Client: My target is Peroxin-14 from Trypanosoma, possibly just one domain of it: GAMAWPEESEKRKRVSSAVQFLHDSRVKITPAANKIQFLKSKGLTTEEVCEAFEKAGQTIPLDEIKKIMN

The starting binder is a nanobody: QVQLQESGGGLVQAGGSLRLSCAASERTLLFLDVGWFRQGPGKEREFAAAISWNGRSTYYADSVKGRFTISRDNDKNTVYLQMNSLKPDDTAVYYCAASFFVPPRGYRDQSGYDYWGQGTQVTVSS

This is the structural model for those sequences.
Amino acid sequence: GAMAWPEESEKRKRVSSAVQFLHDSRVKITPAANKIQFLKSKGLTTEEVCEAFEKAGQTIPLDEIKKIMN
Amino acid sequence: QVQLQESGGGLVQAGGSLRLSCAASERTLLFLDVGWFRQGPGKEREFAAAISWNGRSTYYADSVKGRFTISRDNDKNTVYLQMNSLKPDDTAVYYCAASFFVPPRGYRDQSGYDYWGQGTQVTVSS
Repeated sequence: GAMAWPEESEKRKRVSSAVQFLHDSRVKITPAANKIQFLKSKGLTTEEVCEAFEKAGQTIPLDEIKKIMN
Repeated sequence: QVQLQESGGGLVQAGGSLRLSCAASERTLLFLDVGWFRQGPGKEREFAAAISWNGRSTYYADSVKGRFTISRDNDKNTVYLQMNSLKPDDTAVYYCAASFFVPPRGYRDQSGYDYWGQGTQVTVSS
């Protein structure tokens, strides 16, 4: 419905911003746990964090992401 | 990389107002702390105003406090600098700057910002 479109737009913004963050040269050399914690602090869901790492071409085990997001 | 674009500059009479905008072209400013800096004729670039990524903290140079207001509109992916009661001394090129990692107490320091726009000219006539 119409309500899902605004939420989907906000999800797209969060994921796009997360990908920008992950491509930053200082962030690329930062431990994965710190990157995940940063994204958690910005309000991303586990699903959004996973999508961001995938789009950034950075392989992080799903269990590691889940551990930090919980 | 994040690319920033300023707009809204121009010529205005003293006492007038302008609103500057800072936007990222294809990417959101959502996670970025943003600052405005300015460089007047023959002067070094100086801090004007800054806003944290979540909008909860704002900072102003003493020379603009009470006259300038920084704000952000995440729906429009834009940070604004509303400039009221403009004076000839406000004449400068105004630069938008941003970073994911502005250090604590570093919002006023241009070295704390990684991404910079090309600047927009503000000219305040007598």

How does it sit?

Consultant: Mostly against the target's helices. All the structures and binding outcomes here are computed, and none is measured. I number each chain sequentially, without an antibody scheme.

The binder's F31 in CDR1 and its F100 and F101 in CDR3 cover a largely hydrophobic patch around the target's F21 and F38, while W53 in CDR2 rests on target K42. Binder residues 27, 28 and 30 lie along the helix bearing R14, S17 and Q20. Binder D114 and Y115 make polar contacts with target R26 and D24.

Client: What happens in a round with F to R at position 31?

Consultant: Binder F31 nestles among the target's S17, A18, F38, K42 and L44. The mutation is predicted to be deleterious, and no reliable binding pose emerges. A charged group probably suits this greasy pocket poorly.

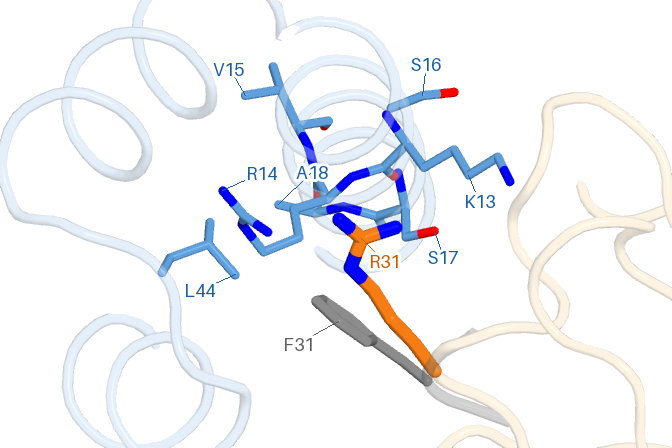
F to R at position 31, overlaid on the earlier pose near target S17, A18 and L44, with the old side chain gray, the new one orange and target residues blue. Throughout, dashed lines are the polar contacts of just the one model drawn; some don't hold up in repeat predictions, and the text doesn't count them.

Client: And W to E at position 53 with F to M at position 100?

Consultant: W53 leans on target K42, and CDR3's F100 touches target Q20, F21, D24 and F38. The pair is computed to be unfavorable, leaving the binder's placement uncertain. Two aromatic rings go at once, so neither loss can be singled out.

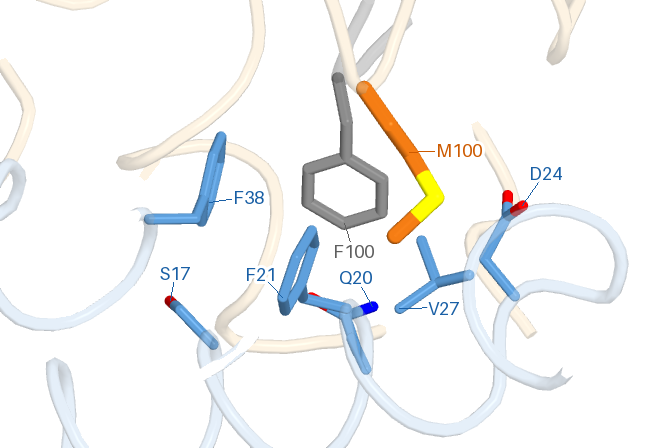
F to M at position 100, overlaid on the earlier pose near target Q20, F21, D24 and F38.

Client: What about D to F at position 114?

Consultant: This CDR3 aspartate forms a salt bridge with target R26. Replacing it is predicted to be beneficial, and the variant becomes the baseline. F114 lies against R26. An arginine offers a flat face and a hydrocarbon stem, which may be worth more than an exposed charge pair.

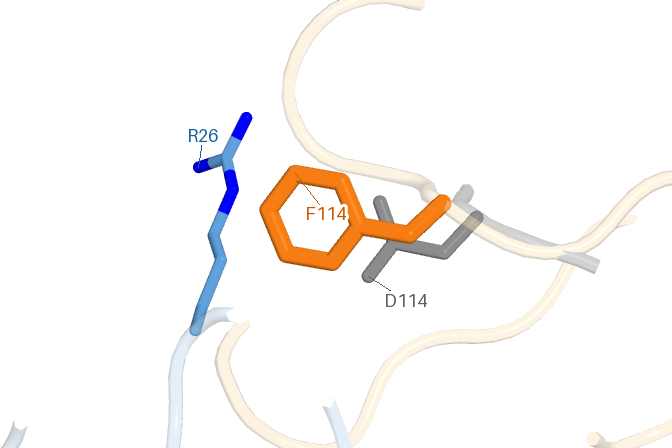
D to F at position 114, beside target R26.

Client: How does W to Q at position 53 fare?

Consultant: The tryptophan's partner is target K42. This mutation is computed to be strongly unfavorable, with no dependable pose. Glutamine presumably cannot cover the lysine's stem as the broad indole does.

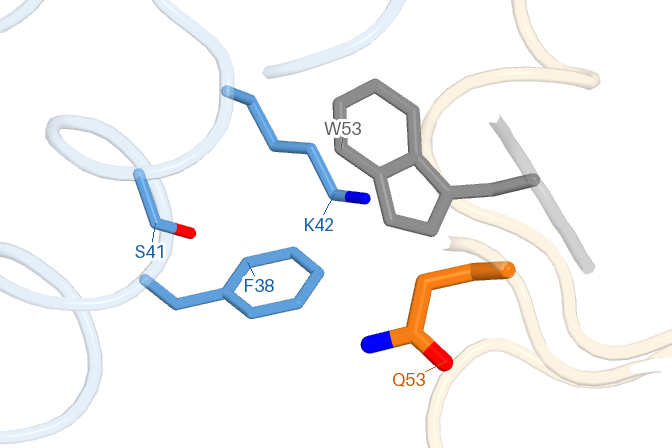
W to Q at position 53, with target F38, S41 and K42.

Client: Suppose we combine F to N at position 31 and F to E at position 101.

Consultant: F31 fills its pocket, while F101 meets the target's F21, V27 and F38. Together the mutations are predicted to be highly deleterious, and the binder finds no convincing position. Two polar groups facing a hydrophobic patch are the likely cause, though their shares are unknown.

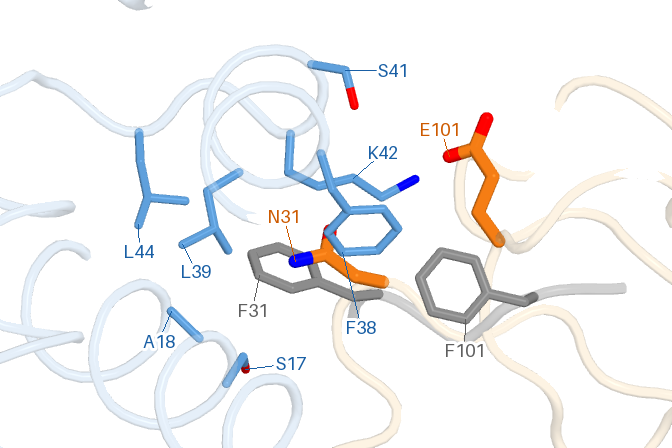
F to N at position 31 and F to E at position 101, overlaid on the earlier pose near target A18, F38 and L44.

Client: What does Y to F at position 115 do?

Consultant: Y115, in CDR3, hydrogen-bonds to target D24. On this baseline the mutation is computed to be very unfavorable, and the pose becomes unreliable. Phenylalanine lacks the hydroxyl, so this design may depend on that bond.

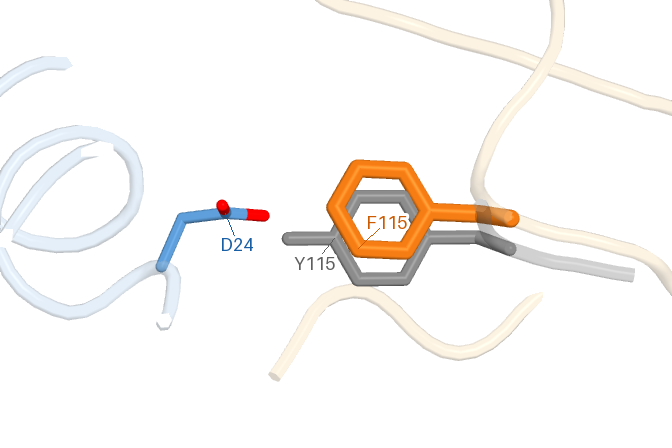
Y to F at position 115, beside target D24.

Client: And F to S at position 31?

Consultant: The ring there reaches from target S17 and A18 across to L44. Serine is predicted to be strongly deleterious, with no trustworthy pose. It would probably leave the pocket mostly empty.

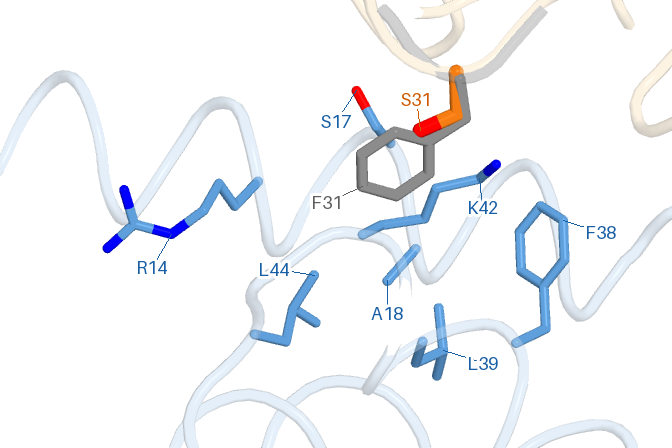
F to S at position 31, overlaid on the earlier pose near target A18, F38 and L44.

Client: How about F to Y at position 100?

Consultant: F100 sits between the target's aromatic F21 and F38 and its polar Q20 and D24. The mutation is computed to be strongly favorable and joins the baseline. Y100 keeps the packing on F21, D24 and F38 and hydrogen-bonds to Q20, while binder V2 loses touch with Q20. A ring with a polar tip seems suited to this boundary.

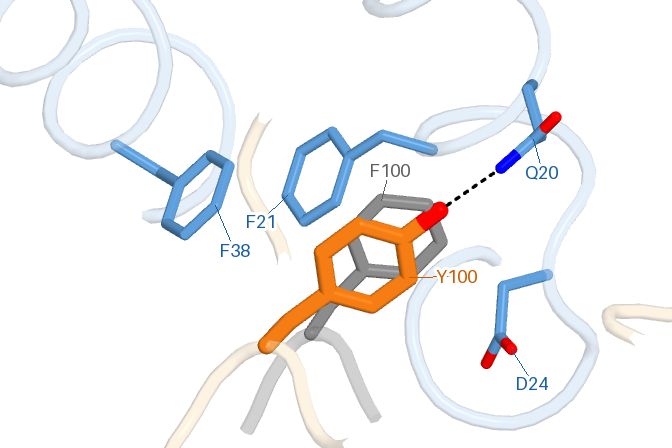
F to Y at position 100, among target Q20, F21, D24 and F38.

Client: What comes of T to L at position 28 with W to Y at position 53?

Consultant: In CDR1, T28 touches target S17 and has a backbone hydrogen bond with target Q20; W53 still covers K42. This round is predicted to be highly deleterious, and no clear pose remains. Leucine may crowd the helix, or tyrosine may cover too little.

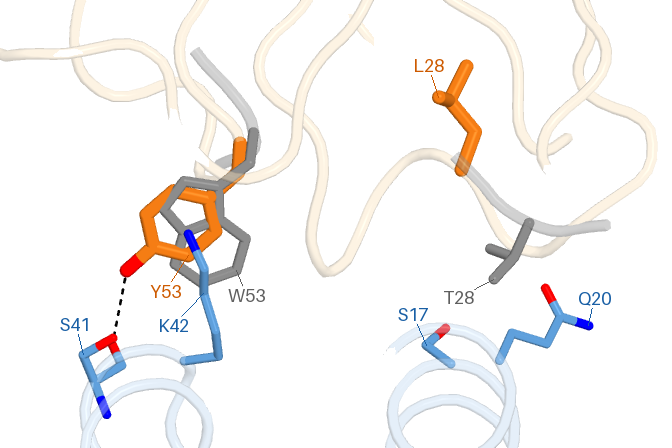
T to L at position 28 and W to Y at position 53, with target S17, Q20 and K42.

Client: And L to S at position 32 with F to Y at position 114?

Consultant: CDR1's L32 only grazes target Q20, and F114 rests on R26. The combination is computed to be unfavorable. S32 makes no consistent target contact, and Y114 stays on R26. Those contacts explain little; perhaps the leucine supports the loop's shape.

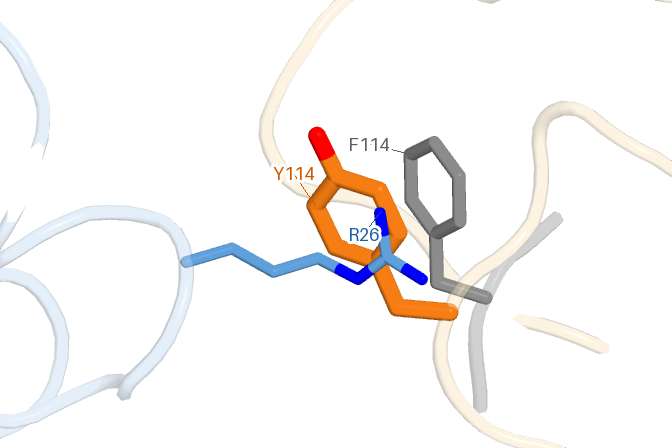
F to Y at position 114, beside target R26.

Client: What if L to R at position 30 accompanies F to Y at position 114?

Consultant: L30 currently lies against target K13 and S17, and F114 against R26. This pairing is predicted to be beneficial, so both mutations are carried forward. R30 forms a salt bridge with target E10 and packs along K13, R14 and S17, despite K13's like charge. Y114 remains on R26.

Elsewhere, binder Q1 gains a hydrogen bond to the backbone of target S25, binder R27 and T28 lose contacts with Q20, and F101 slips off target V27. The salt bridge plausibly helps, but R30 is never tested alone.

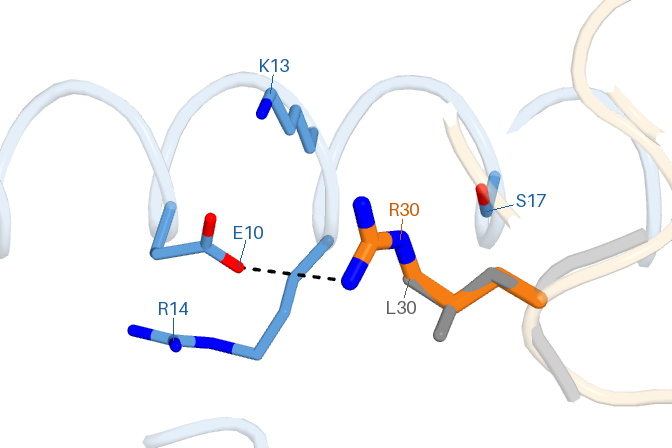
L to R at position 30, with target E10, K13, R14 and S17.

Client: What about Y to K at position 100?

Consultant: Y100 now contacts target F21, D24 and F38, without its bond to Q20. Lysine is computed to be very unfavorable, giving no credible pose. Any attraction to D24 apparently cannot replace the ring's packing.

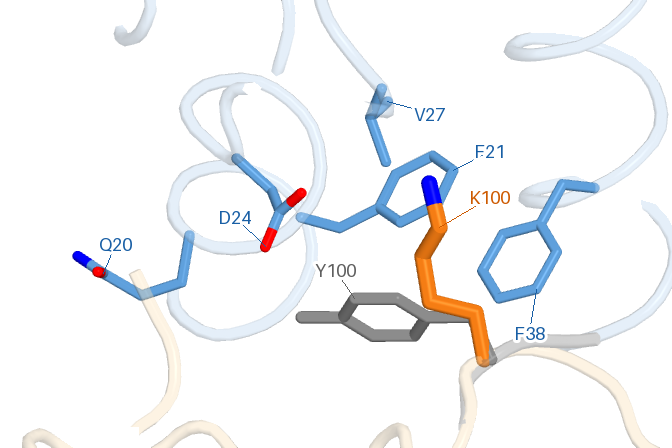
Y to K at position 100, overlaid on the earlier pose near target F21, D24 and F38.

Client: How does F to Y at position 31 compare?

Consultant: F31 still occupies the pocket by target A18, F38 and L44. The prediction is strongly deleterious, with the binding pose in doubt. The pocket may have neither room nor a partner for a hydroxyl.

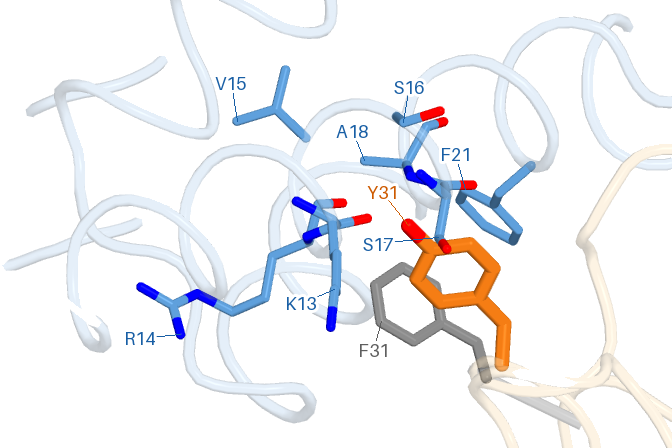
F to Y at position 31, overlaid on the earlier pose near target S17, A18 and F21.

Client: And F to A at position 101?

Consultant: F101 presses against target F21 and F38. Trimming it is computed to be highly unfavorable, and no reliable pose is found. A methyl group probably cannot reach those rings.

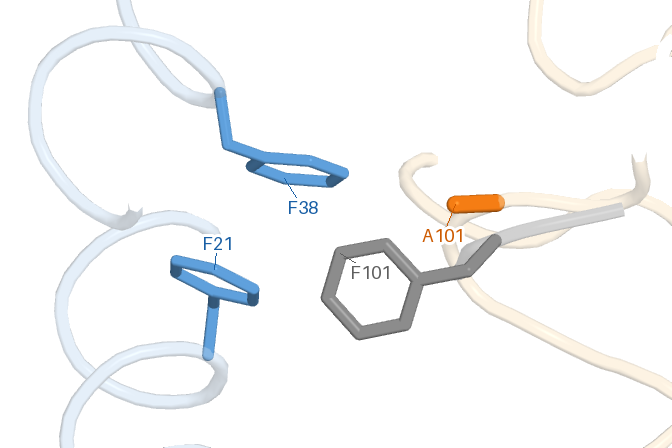
F to A at position 101, overlaid on the earlier pose near target F21 and F38.

Client: What does Y to F at position 115 do on the present baseline?

Consultant: Y115 still hydrogen-bonds to target D24. This time the mutation is predicted to be neutral, and the baseline keeps tyrosine. F115 only brushes D24, and binder Q1 loses its bond to the S25 backbone. The contacts gained since the earlier attempt may make the hydroxyl dispensable, so a mutation's effect can depend on its background.

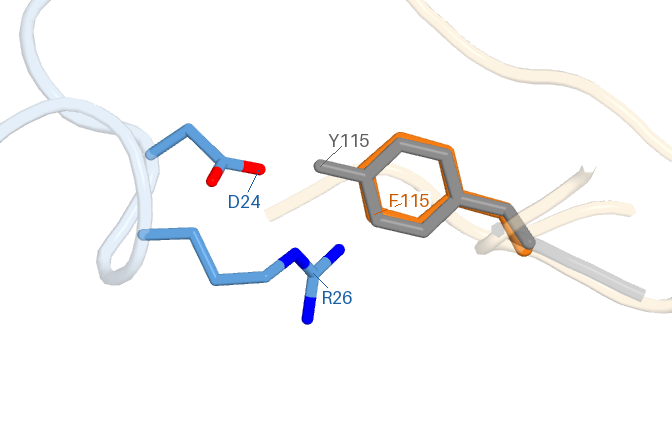
Y to F at position 115, with target D24 and R26.

Client: How about R to H at position 27 with Y to W at position 114?

Consultant: Binder R27 hydrogen-bonds to target S16 and has a backbone bond with S17, while Y114 lies on R26. The pair is computed to be favorable and enters the baseline. H27 packs against S16 and keeps the S17 bond. W114 packs against R26 and adds a backbone hydrogen bond with it. A broader ring may help, as may less positive charge near a basic helix; the two are not separated.

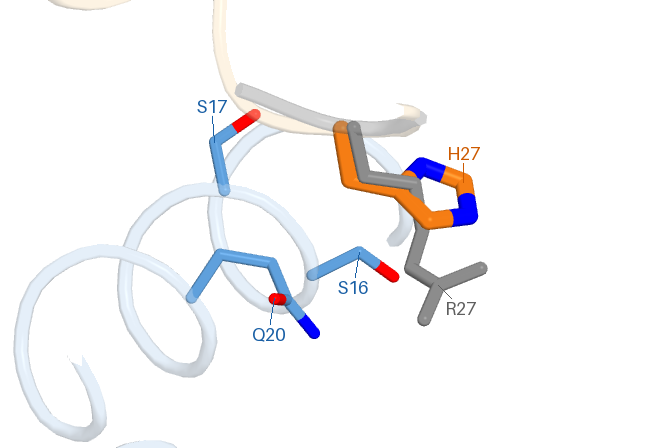
R to H at position 27, with target S16, S17 and Q20.

Client: And H to Y at position 27 with R to Q at position 30?

Consultant: H27 contacts target S16 and S17, and R30 pairs with E10 while touching K13 and S17. These mutations are predicted to be deleterious. Y27 shifts to Q20, and Q30 hydrogen-bonds to S17. Binder T28 regains contacts with S17 and Q20, and Y100 bonds to Q20 again but leaves target V27. Losing the salt bridge may outweigh those gains, though Y27 could also contribute.

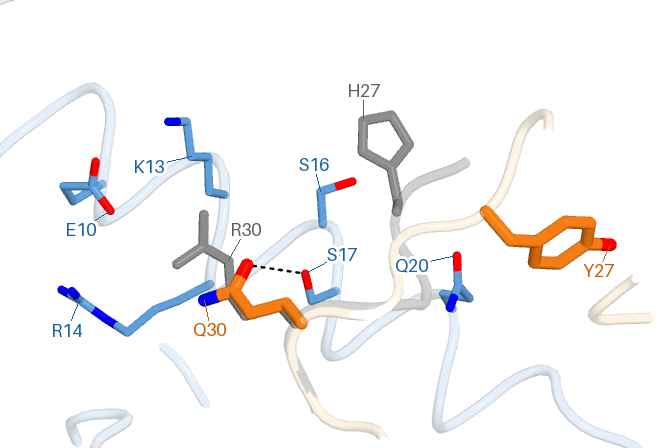
R to Q at position 30 and H to Y at position 27, with target E10, S16, S17 and Q20.

Client: What about F to L at position 31 with W to F at position 53?

Consultant: F31 spans its pocket, and both it and W53 touch target K42. The computed effect is strongly unfavorable. L31 keeps S17, A18 and K42, with a backbone hydrogen bond to K42, but misses F38 and L44. F53 stays on K42, while binder R30 loses S17 and Y100 loses V27. Both replacements are smaller, suggesting that hydrophobicity without the fit is insufficient.

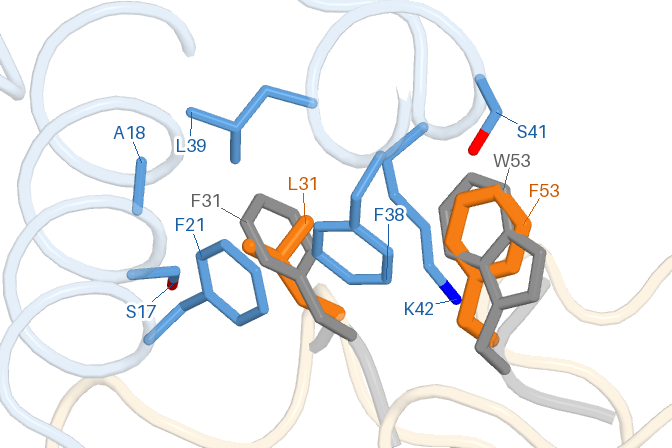
F to L at position 31 and W to F at position 53, with target A18, F38 and K42.

Client: And F to A at position 31?

Consultant: The phenylalanine contacts target S17, A18, F38, K42 and L44. Alanine is predicted to be highly deleterious, leaving the pose unresolved. As with serine, an unfilled pocket is the likely reason.

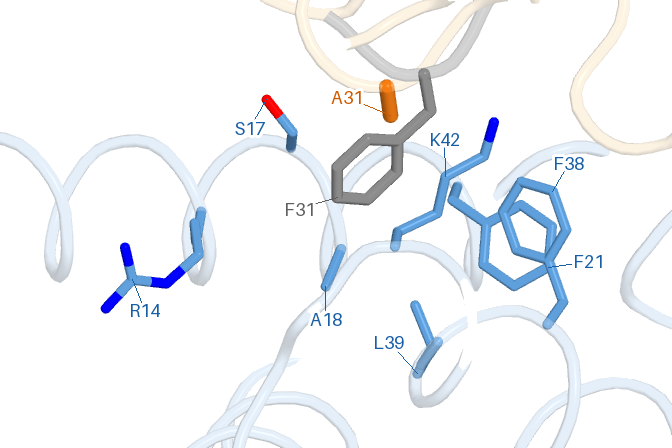
F to A at position 31, overlaid on the earlier pose near target A18, F38 and K42.

Client: Which design comes out best?

Consultant: The one carrying H27, R30, Y100 and W114: QVQLQESGGGLVQAGGSLRLSCAASEHTLRFLDVGWFRQGPGKEREFAAAISWNGRSTYYADSVKGRFTISRDNDKNTVYLQMNSLKPDDTAVYYCAASYFVPPRGYRDQSGYWYWGQGTQVTVSS

It is predicted to bind far better than the start, and its interface is modelled with confidence.

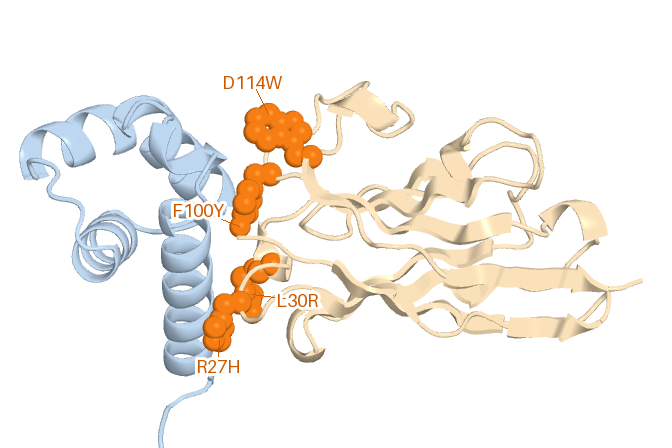
The final complex, with the target pale blue, the binder pale orange and side chains that differ from the start as orange spheres.

Client: So what does this target want from a binder?

Consultant: The predictions favor an aromatic core: phenylalanine at binder position 31 in the pocket by target A18, F38 and L44, tyrosine at 100 and phenylalanine at 101 against F21 and F38, and tryptophan at 53 over K42. At the edges, they favor a ring at 114 against target R26 and, with less certain individual credit, arginine at 30 reaching E10 and histidine at 27 beside S16. Tyrosine at 115 is the safer partner for D24, although its hydroxyl matters in only one of the two backgrounds. They argue against shrinking the core rings, putting charges in their place, or adding even a hydroxyl at position 31.